# Shaping a minibinder against a bacterial aldoketomutase

A tryptophan, with its broad indole ring, is the most distinctive residue of this site on a bacterial aldoketomutase. It sits on one helix, while another helix supplies an aspartate and two valines before running into a glycine-containing loop. The binder is a 65-residue minibinder with two helices joined by a loop.

Target sequence: MASTVGQYCINVTNLERSEWFYTEIIGLKVQSRTQIPGVNEIVLAADVDGGRLQLAQWLERSDPIDHGTALWKIYMNVDDCQDVHDRAVVAGFTSTMAPERLDRWPVTVAFVLDPDGYSIELLQRHEGAVVVGAQ

Starting binder sequence: SELERTKRQVRRVRRLLREAKVAYKVYKASKKAPPSMVELMKEGVGRLKRELKRLKAKRERLKAQ

A model of the two together, with the target as the first chain:
């Protein structure tokens, strides 16, 4: 067995709000909940093997997240980019790029901001497009 | 064309605004969404209203040649 990427953890200002976004808008599921001194955490994942996203709320912090320059975006593979993007917008989240089919790759891409302003890339792959009659 | 894309954007944002207003009313009356989400939904309605206004102005500029 080779090493794998396990999970990335991001700091959030309101765990309940962020959980809502990642479960109701993105469609991830809560894998676990933990509480350590000063920090409440949840781990989010899809039902299948794949990356895990951890959310951490530091209970003594109240300042907005300082995004700096280190983290550009978080990728979310989605089945329907238009639908996920529109759900986010309807729920009040900011779209920074409406869904667009790219010329170079068979993908549709959109960007929205999560509750703390993290940039979320919504990526729908069209590879394996329906082969009508081959099934 | 840019005008046709803008017209499509107007129709889409108008639909999203209608849906966002409904979502806000429903979640405001409900206990399913966190209180901070209800406030975000209200702010989102405002953003969609402003975006719709901007797109309508763009549409009129593109029509006026």
């Amino acid at each position: 067995m080779a090493s794998t990427v396990g999970q990335y953890c991001i700091n959030v200002t309101n765990l309940e709000r962020s959980e809502w976004f990642y479960t109701e808008i993105i469609g991830l599921k809560v894998q676990s909940r933990t509480q350590i001194p000063g920090v409440n955490e949840i781990v989010l994942a899809a039902d299948v093997d794949g990356g895990r996203l951890q959310l951490a709320q530091w209970l003594e912090r109240s300042d907005p997240i300082d995004h700096g320059t280190a983290l550009w975006k978080i990728y979310m593979n989605v089945d329907d980019c238009q639908d996920v993007h529109d759900r986010a917008v309807v729920a009040g989240f900011t779209s920074t790029m409406a869904p667009e089919r790219l010329d170079r790759w068979p993908v549709t891409v959109a960007f929205v901001l999560d509750p703390d302003g993290y940039s979320i890339e919504l990526l729908q792959r069209h590879e394996g497009a329906v082969v009508v009659g081959a099934q | 064309s840019e005008l046709e894309r803008t017209k499509r954007q107007v129709r889409r944002v108008r639909r999203l605004l209608r849906e966002a207003k409904v979502a806000y009313k429903v979640y405001k009356a409900s206990k399913k969404a966190p209180p901070s989400m209800v406030e975000l939904m209200k702010e989102g309605v405002g953003r969609l209203k402003r975006e719709l206004k901007r797109l309508k102005a763009k549409r009129e500029r593109l029509k006026a040649q």

Every structure and outcome here is computed from a model of the interface, and none is measured. Each trial compares one mutation with the parent sequence, meaning the best design up to that point.

## Trial 1: L16→A

With L16→A in place, predicted binding is far weaker than for the parent sequence. Binder L16, on helix 1, rests against target D86, and the alanine variant has no reliable placement on the target. Alanine removes most of the side chain, which suggests that the leucine's nonpolar bulk helps seat the helix. Leucine stays.

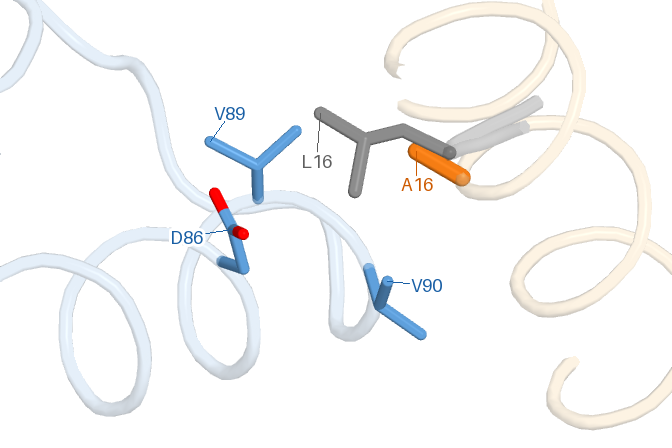
L16→A beside target D86, V89 and V90, with the old side chain in gray, the new one in orange and target residues in blue. Here and below, any dashes link polar atoms that lie close in one sampled model; the text goes by what most predictions agree on, which may be fewer bonds.

## Trial 2: L16→Q

Engineered into the parent sequence, L16→Q greatly loosens modelled binding. Glutamine has the reach that alanine lacks, yet replacing the leucine that lies against target D86 again leaves the complex uncertain. Length alone is apparently insufficient, and the position seems to need hydrophobic character too. The mutation is dropped.

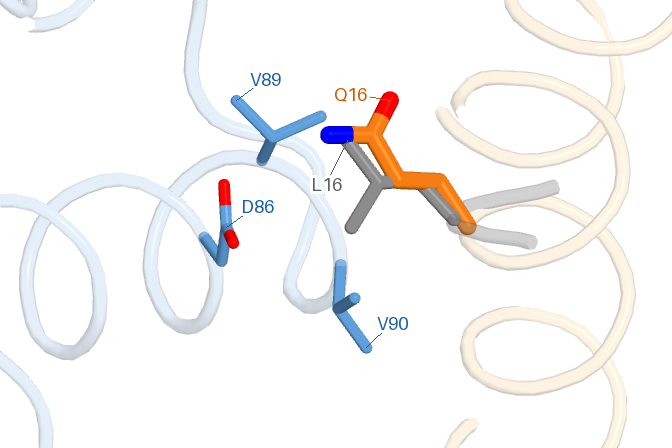
L16→Q with target D86, V89 and V90.

## Trial 3: M41→F

The computed verdict on M41→F is reduced binding. Binder M41, on helix 2, touches target W20 and A91, whereas the phenylalanine variant finds no dependable binding arrangement. A rigid ring may be unable to follow a space that flexible methionine fits, and M41 is retained.

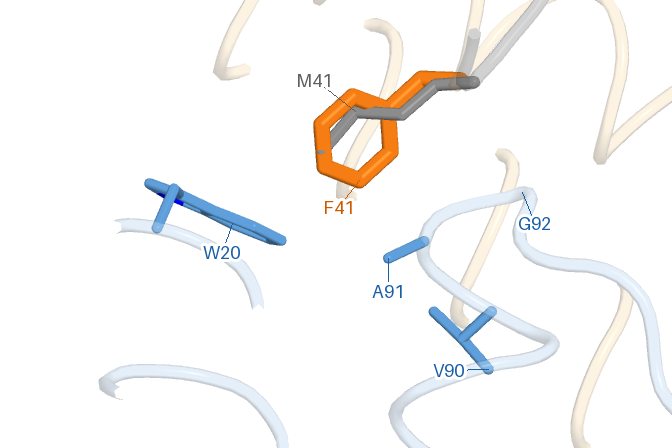
M41→F with target W20, V90, A91 and G92.

## Trial 4: A33→M

With A33→M in place, binding is expected to be about the same as for the parent sequence. In the binder's loop, A33 only grazes target W20, and methionine makes fuller contact. However, binder M41 loses its own contact with that ring, so gain and loss may cancel. The parent sequence keeps alanine.

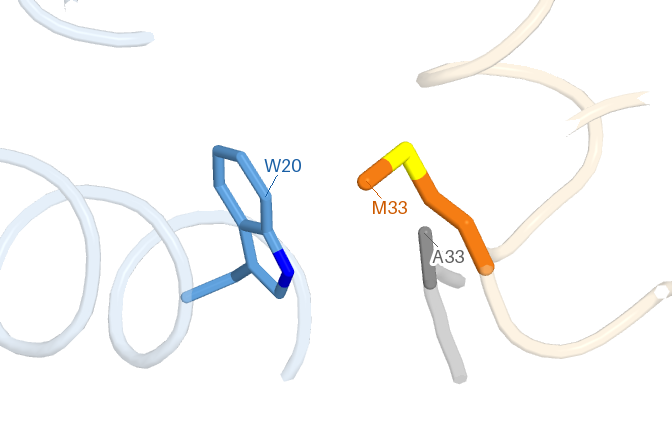
A33→M beside target W20.

## Trial 5: M37→L

Introduced into the parent sequence, M37→L preserves predicted binding. On helix 2, binder M37 lies against target R17, W20 and F93. Leucine keeps the aromatic partners but loses R17, and binder P34 slips off target W20. Covering the aromatic rings may be the main job at position 37. With no clear gain, the mutation is not carried forward.

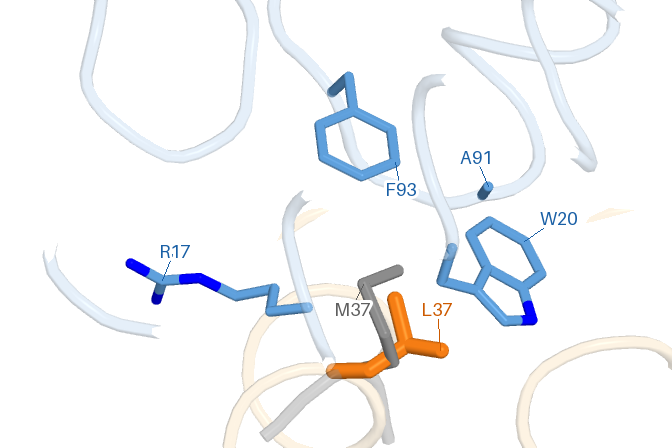
M37→L with target R17, W20, A91 and F93.

## Trial 6: M41→V

For M41→V, the prediction is reduced binding. Short, β-branched valine probably cannot span target W20 and A91 as methionine does, and the variant cannot be placed with certainty. Since phenylalanine also fares worse, hydrophobicity alone seems inadequate at this helix 2 position. Methionine stays.

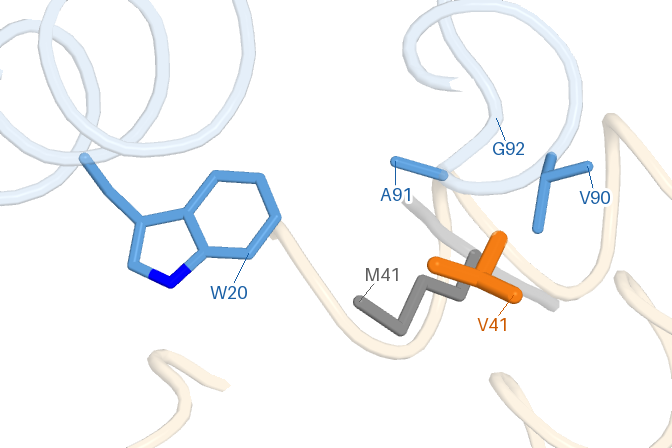
M41→V with target W20, V90, A91 and G92.

## Trial 7: R15→E

With R15→E in place, modelled binding roughly matches that of the parent sequence. Binder R15, on helix 1, forms a salt bridge with target D86, while glutamate makes no lasting contact. Tolerance of a charge reversal suggests that this bridge contributes little, as is common when water competes for surface charges. R15 remains.

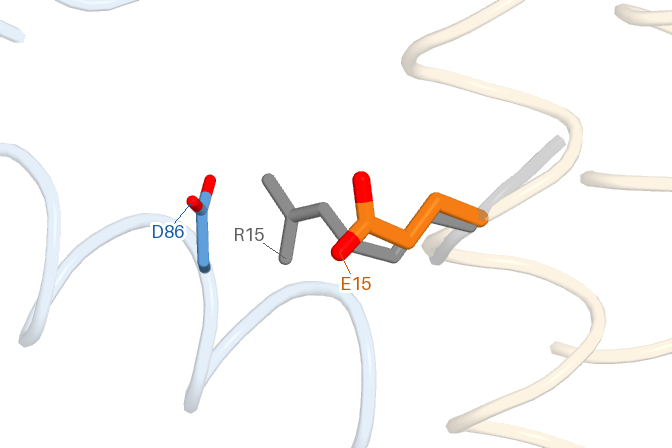
R15→E beside target D86.

## Trial 8: A23→R

Built into the parent sequence, A23→R is predicted to loosen binding. Binder A23, on helix 1, just brushes target V90, and with arginine the model settles on no trustworthy complex. A light contact need not mean spare room: a long, charged side chain may crowd the valine. Alanine is kept.

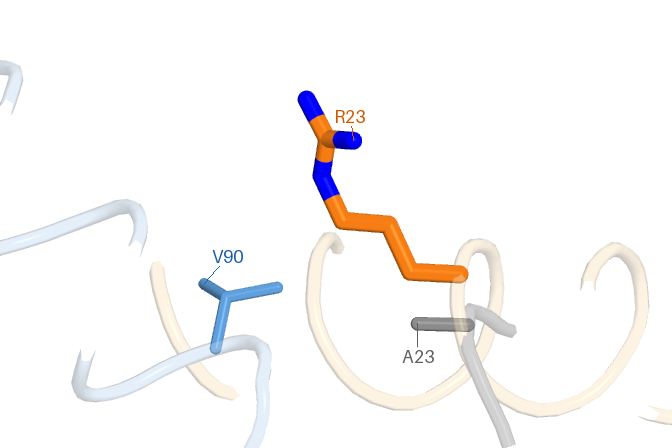
A23→R beside target V90.

## Trial 9: G44→S

The modelled verdict on G44→S is reduced binding. Binder G44, on helix 2, makes glancing contact with target G92, and the serine variant's position on the target is unresolved. Facing glycines let backbones approach closely, so even a small side chain may push them apart. Glycine stays.

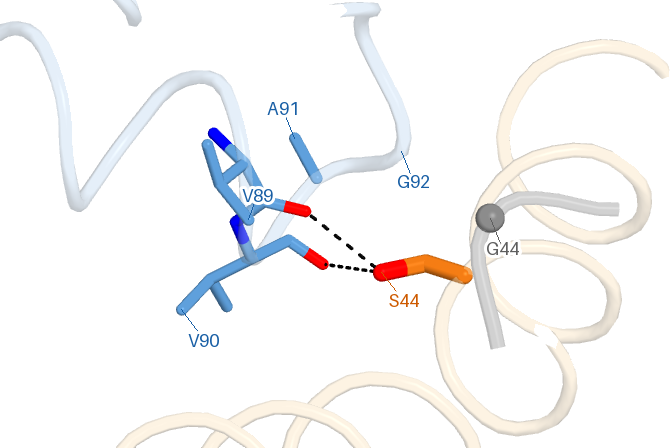
G44→S with target V89, V90, A91 and G92.

## Trial 10: P34→R

With P34→R in place, computed binding is about level with the parent sequence. The binder's loop proline touches target E16 and W20, whereas arginine finds no consistent partner. Binder Y27 also leaves target W20, and binder M37 leaves target R17 and F93. A new hydrogen bond from binder R47 to target T94 may compensate, though the contacts do not fully explain the tie. The mutation is set aside.

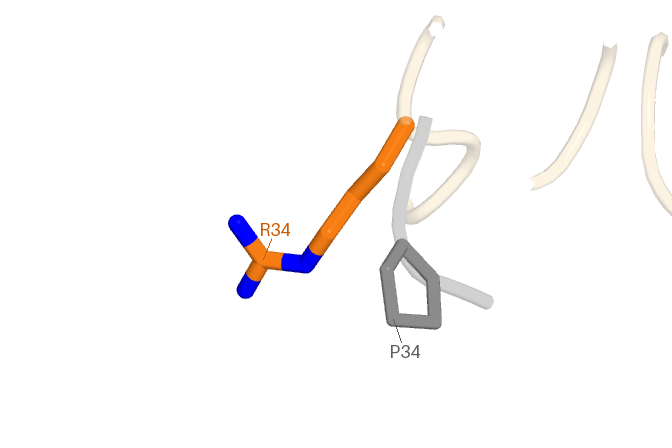
P34→R, with the old binder laid onto the new pose and no target residue near enough to draw.

## Trial 11: R12→Y

Engineered into the parent sequence, R12→Y greatly tightens predicted binding. On helix 1, binder R12 forms a salt bridge with target D86. Tyrosine instead hydrogen-bonds to that aspartate and also lies against it. A fairly rigid ring that combines surface contact with a polar tip plausibly suits this spot better than a flexible charged chain. Y12 joins the parent sequence.

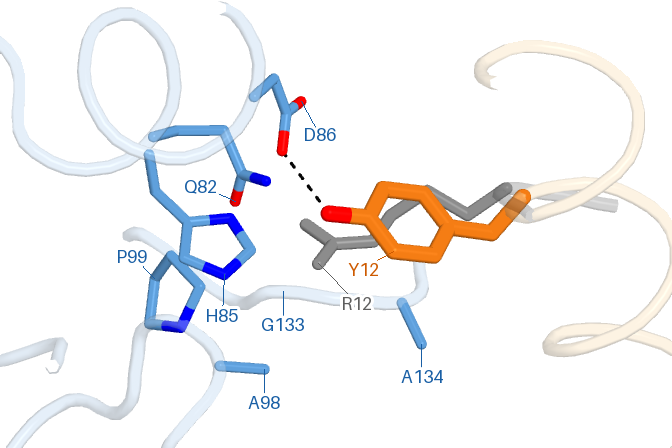
R12→Y with nearby target residues, including Q82, H85 and D86.

## Trial 12: P34→I

The verdict on P34→I is improved binding in the prediction. Proline in the binder's loop contacts target E16 and W20, while isoleucine here contacts only E16, so the contacts alone do not account for the gain. Isoleucine may fit the glutamate's carbon chain better, or removing proline may relax the loop. I34 is carried forward alongside Y12.

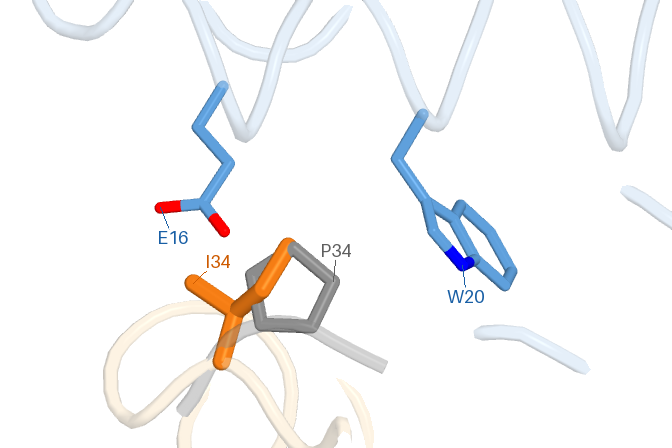
P34→I with target E16 and W20.

## Trial 13: G44→H

With G44→H in place, expected binding is far weaker than for the parent sequence. Where glycine lets helix 2 skim target G92, histidine leaves no well-defined complex. Serine and histidine both hurt, the bulkier one severely, which points to a lack of space. G44 is retained.

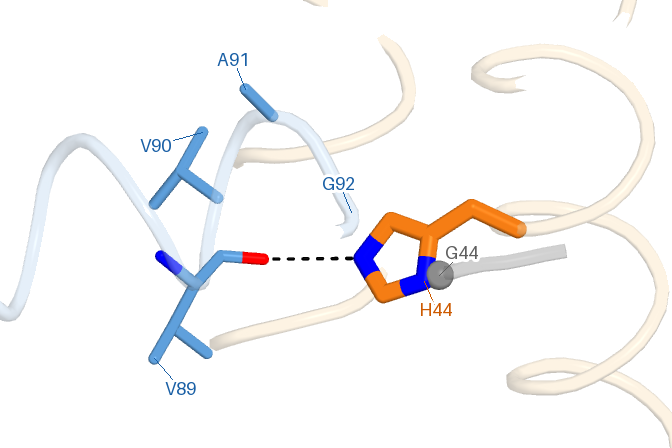
G44→H with target V89, V90, A91 and G92.

## Trial 14: A20→F

Placed in the parent sequence, A20→F sharply loosens computed binding. The methyl group of binder A20, on helix 1, sits against target V90, and the phenylalanine variant has no convincing fit. Alanine probably fills the available space already, so a ring would wedge the helix away. The mutation is dropped.

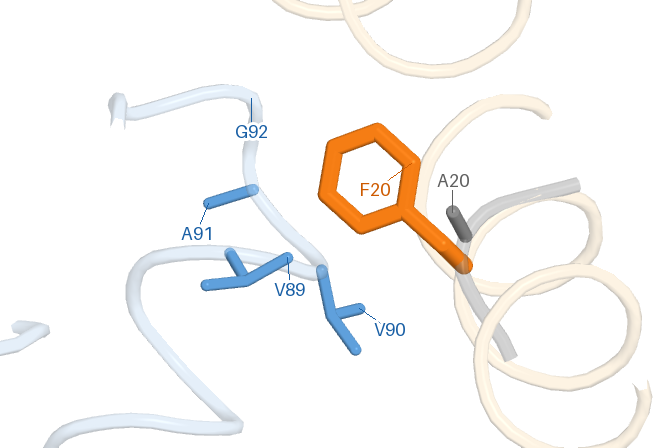
A20→F, with the variant laid onto the earlier design's pose, beside target V89, V90, A91 and G92.

## Trial 15: V26→E

For V26→E, the computed result is essentially unchanged binding. Neither valine nor glutamate at this helix 1 position keeps contact with the target, which probably explains why the added charge matters so little. Valine remains.

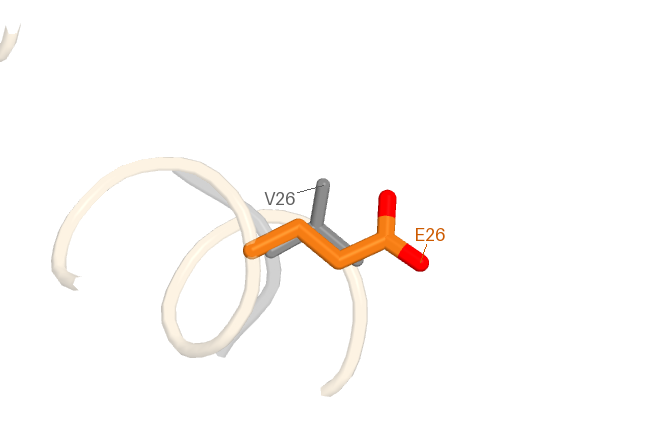
V26→E, with no target residue close enough to show.

## Trial 16: A29→K

With A29→K in place, predicted binding stays close to that of the parent sequence. Binder A29, late in helix 1, does not engage the target, and neither does lysine. The longer side chain can presumably extend into solvent. The parent sequence is unchanged.

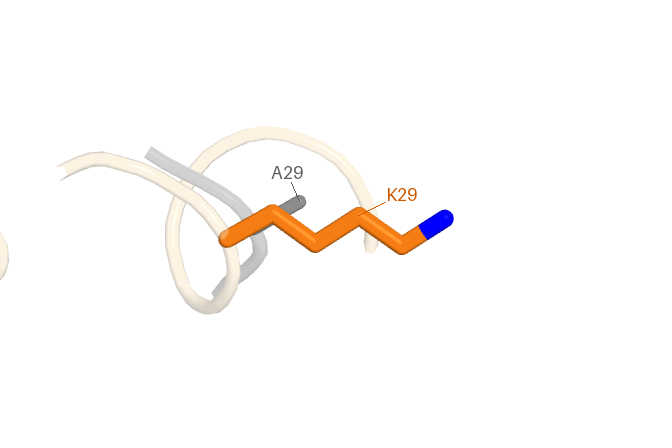
A29→K, with no target residue within drawing range.

## Trial 17: Y12→N

Introduced into the parent sequence, Y12→N loosens modelled binding. In the current parent sequence, binder Y12 hydrogen-bonds to target Q82 and D86 and leans on D86. Asparagine holds none of these contacts. Its amide can form hydrogen bonds, but likely falls short of these partners and lacks the ring's surface. Tyrosine stays.

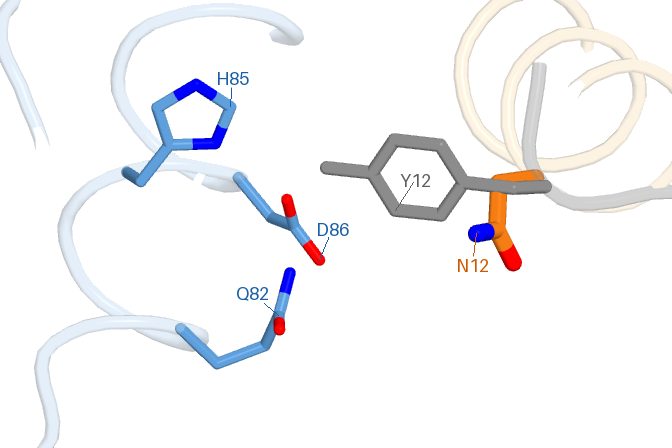
Y12→N with target Q82, H85 and D86.

## Trial 18: L40→T

The predicted verdict on L40→T is improved binding. Binder L40, on helix 2, rests on target G92 and F93. Threonine keeps that packing and adds a hydrogen bond to target R17, while binder S36 gains one to target N14. Having both a methyl and a hydroxyl probably suits this border between nonpolar and polar surface. T40 enters the parent sequence.

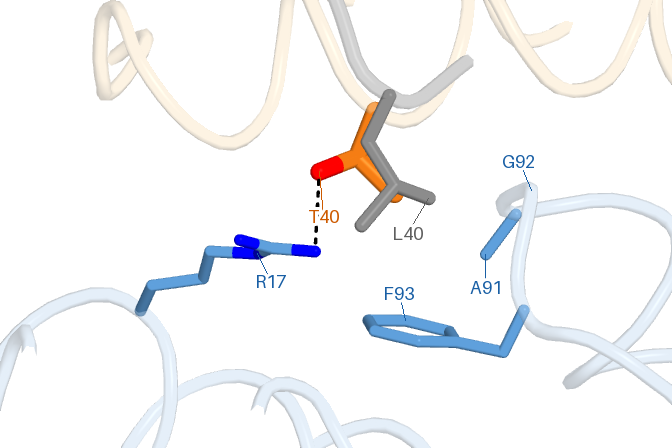
L40→T with target R17, A91, G92 and F93.

## Trial 19: E19→R

With E19→R in place, computed binding is about the same as for the parent sequence. Glutamate and arginine at this helix 1 position both lie against target V90. The contact likely uses the carbon stretch that each provides, leaving the terminal charge unimportant. E19 is kept.

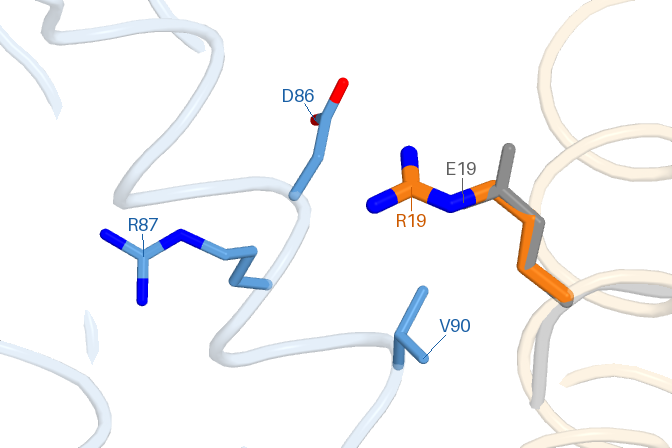
E19→R with target D86, R87 and V90.

## The resulting design

The best design overall carries R12→Y, P34→I and L40→T. It is predicted to bind far better than the starting sequence, and its interface is modelled with confidence.

Final binder sequence: SELERTKRQVRYVRRLLREAKVAYKVYKASKKAIPSMVETMKEGVGRLKRELKRLKAKRERLKAQ

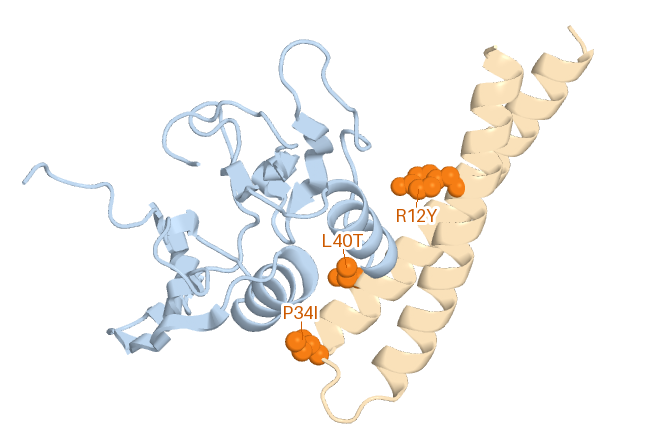
The whole final complex, with the target in pale blue, the binder in pale orange and the side chains introduced by R12→Y, P34→I and L40→T as orange spheres.

## What this target wants from a binder

Along binder helix 1, the predictions favor tyrosine at position 12, where it hydrogen-bonds to target Q82 and D86 and packs against the aspartate. Position 16 favors leucine's hydrophobic bulk, which meets target D86 and V89 in the final model. Neither alanine nor glutamine substitutes for it.

Around target W20, the predictions favor nonpolar side chains of suitable shape: isoleucine at binder position 34, which touches target E16 and W20 in the final model, methionine or leucine at 37, and flexible methionine over phenylalanine or valine at 41. At binder position 40 they favor threonine, which covers target G92 and F93 while hydrogen-bonding to R17.

The main thing to avoid is added bulk facing target V90 and G92, where the models prefer alanine at binder positions 20 and 23 and glycine at 44. The charge changes tried at binder positions 15, 19, 26 and 29 make little predicted difference. Overall, the predictions favor close fit and well-placed hydrogen bonds over adjustments of surface charge.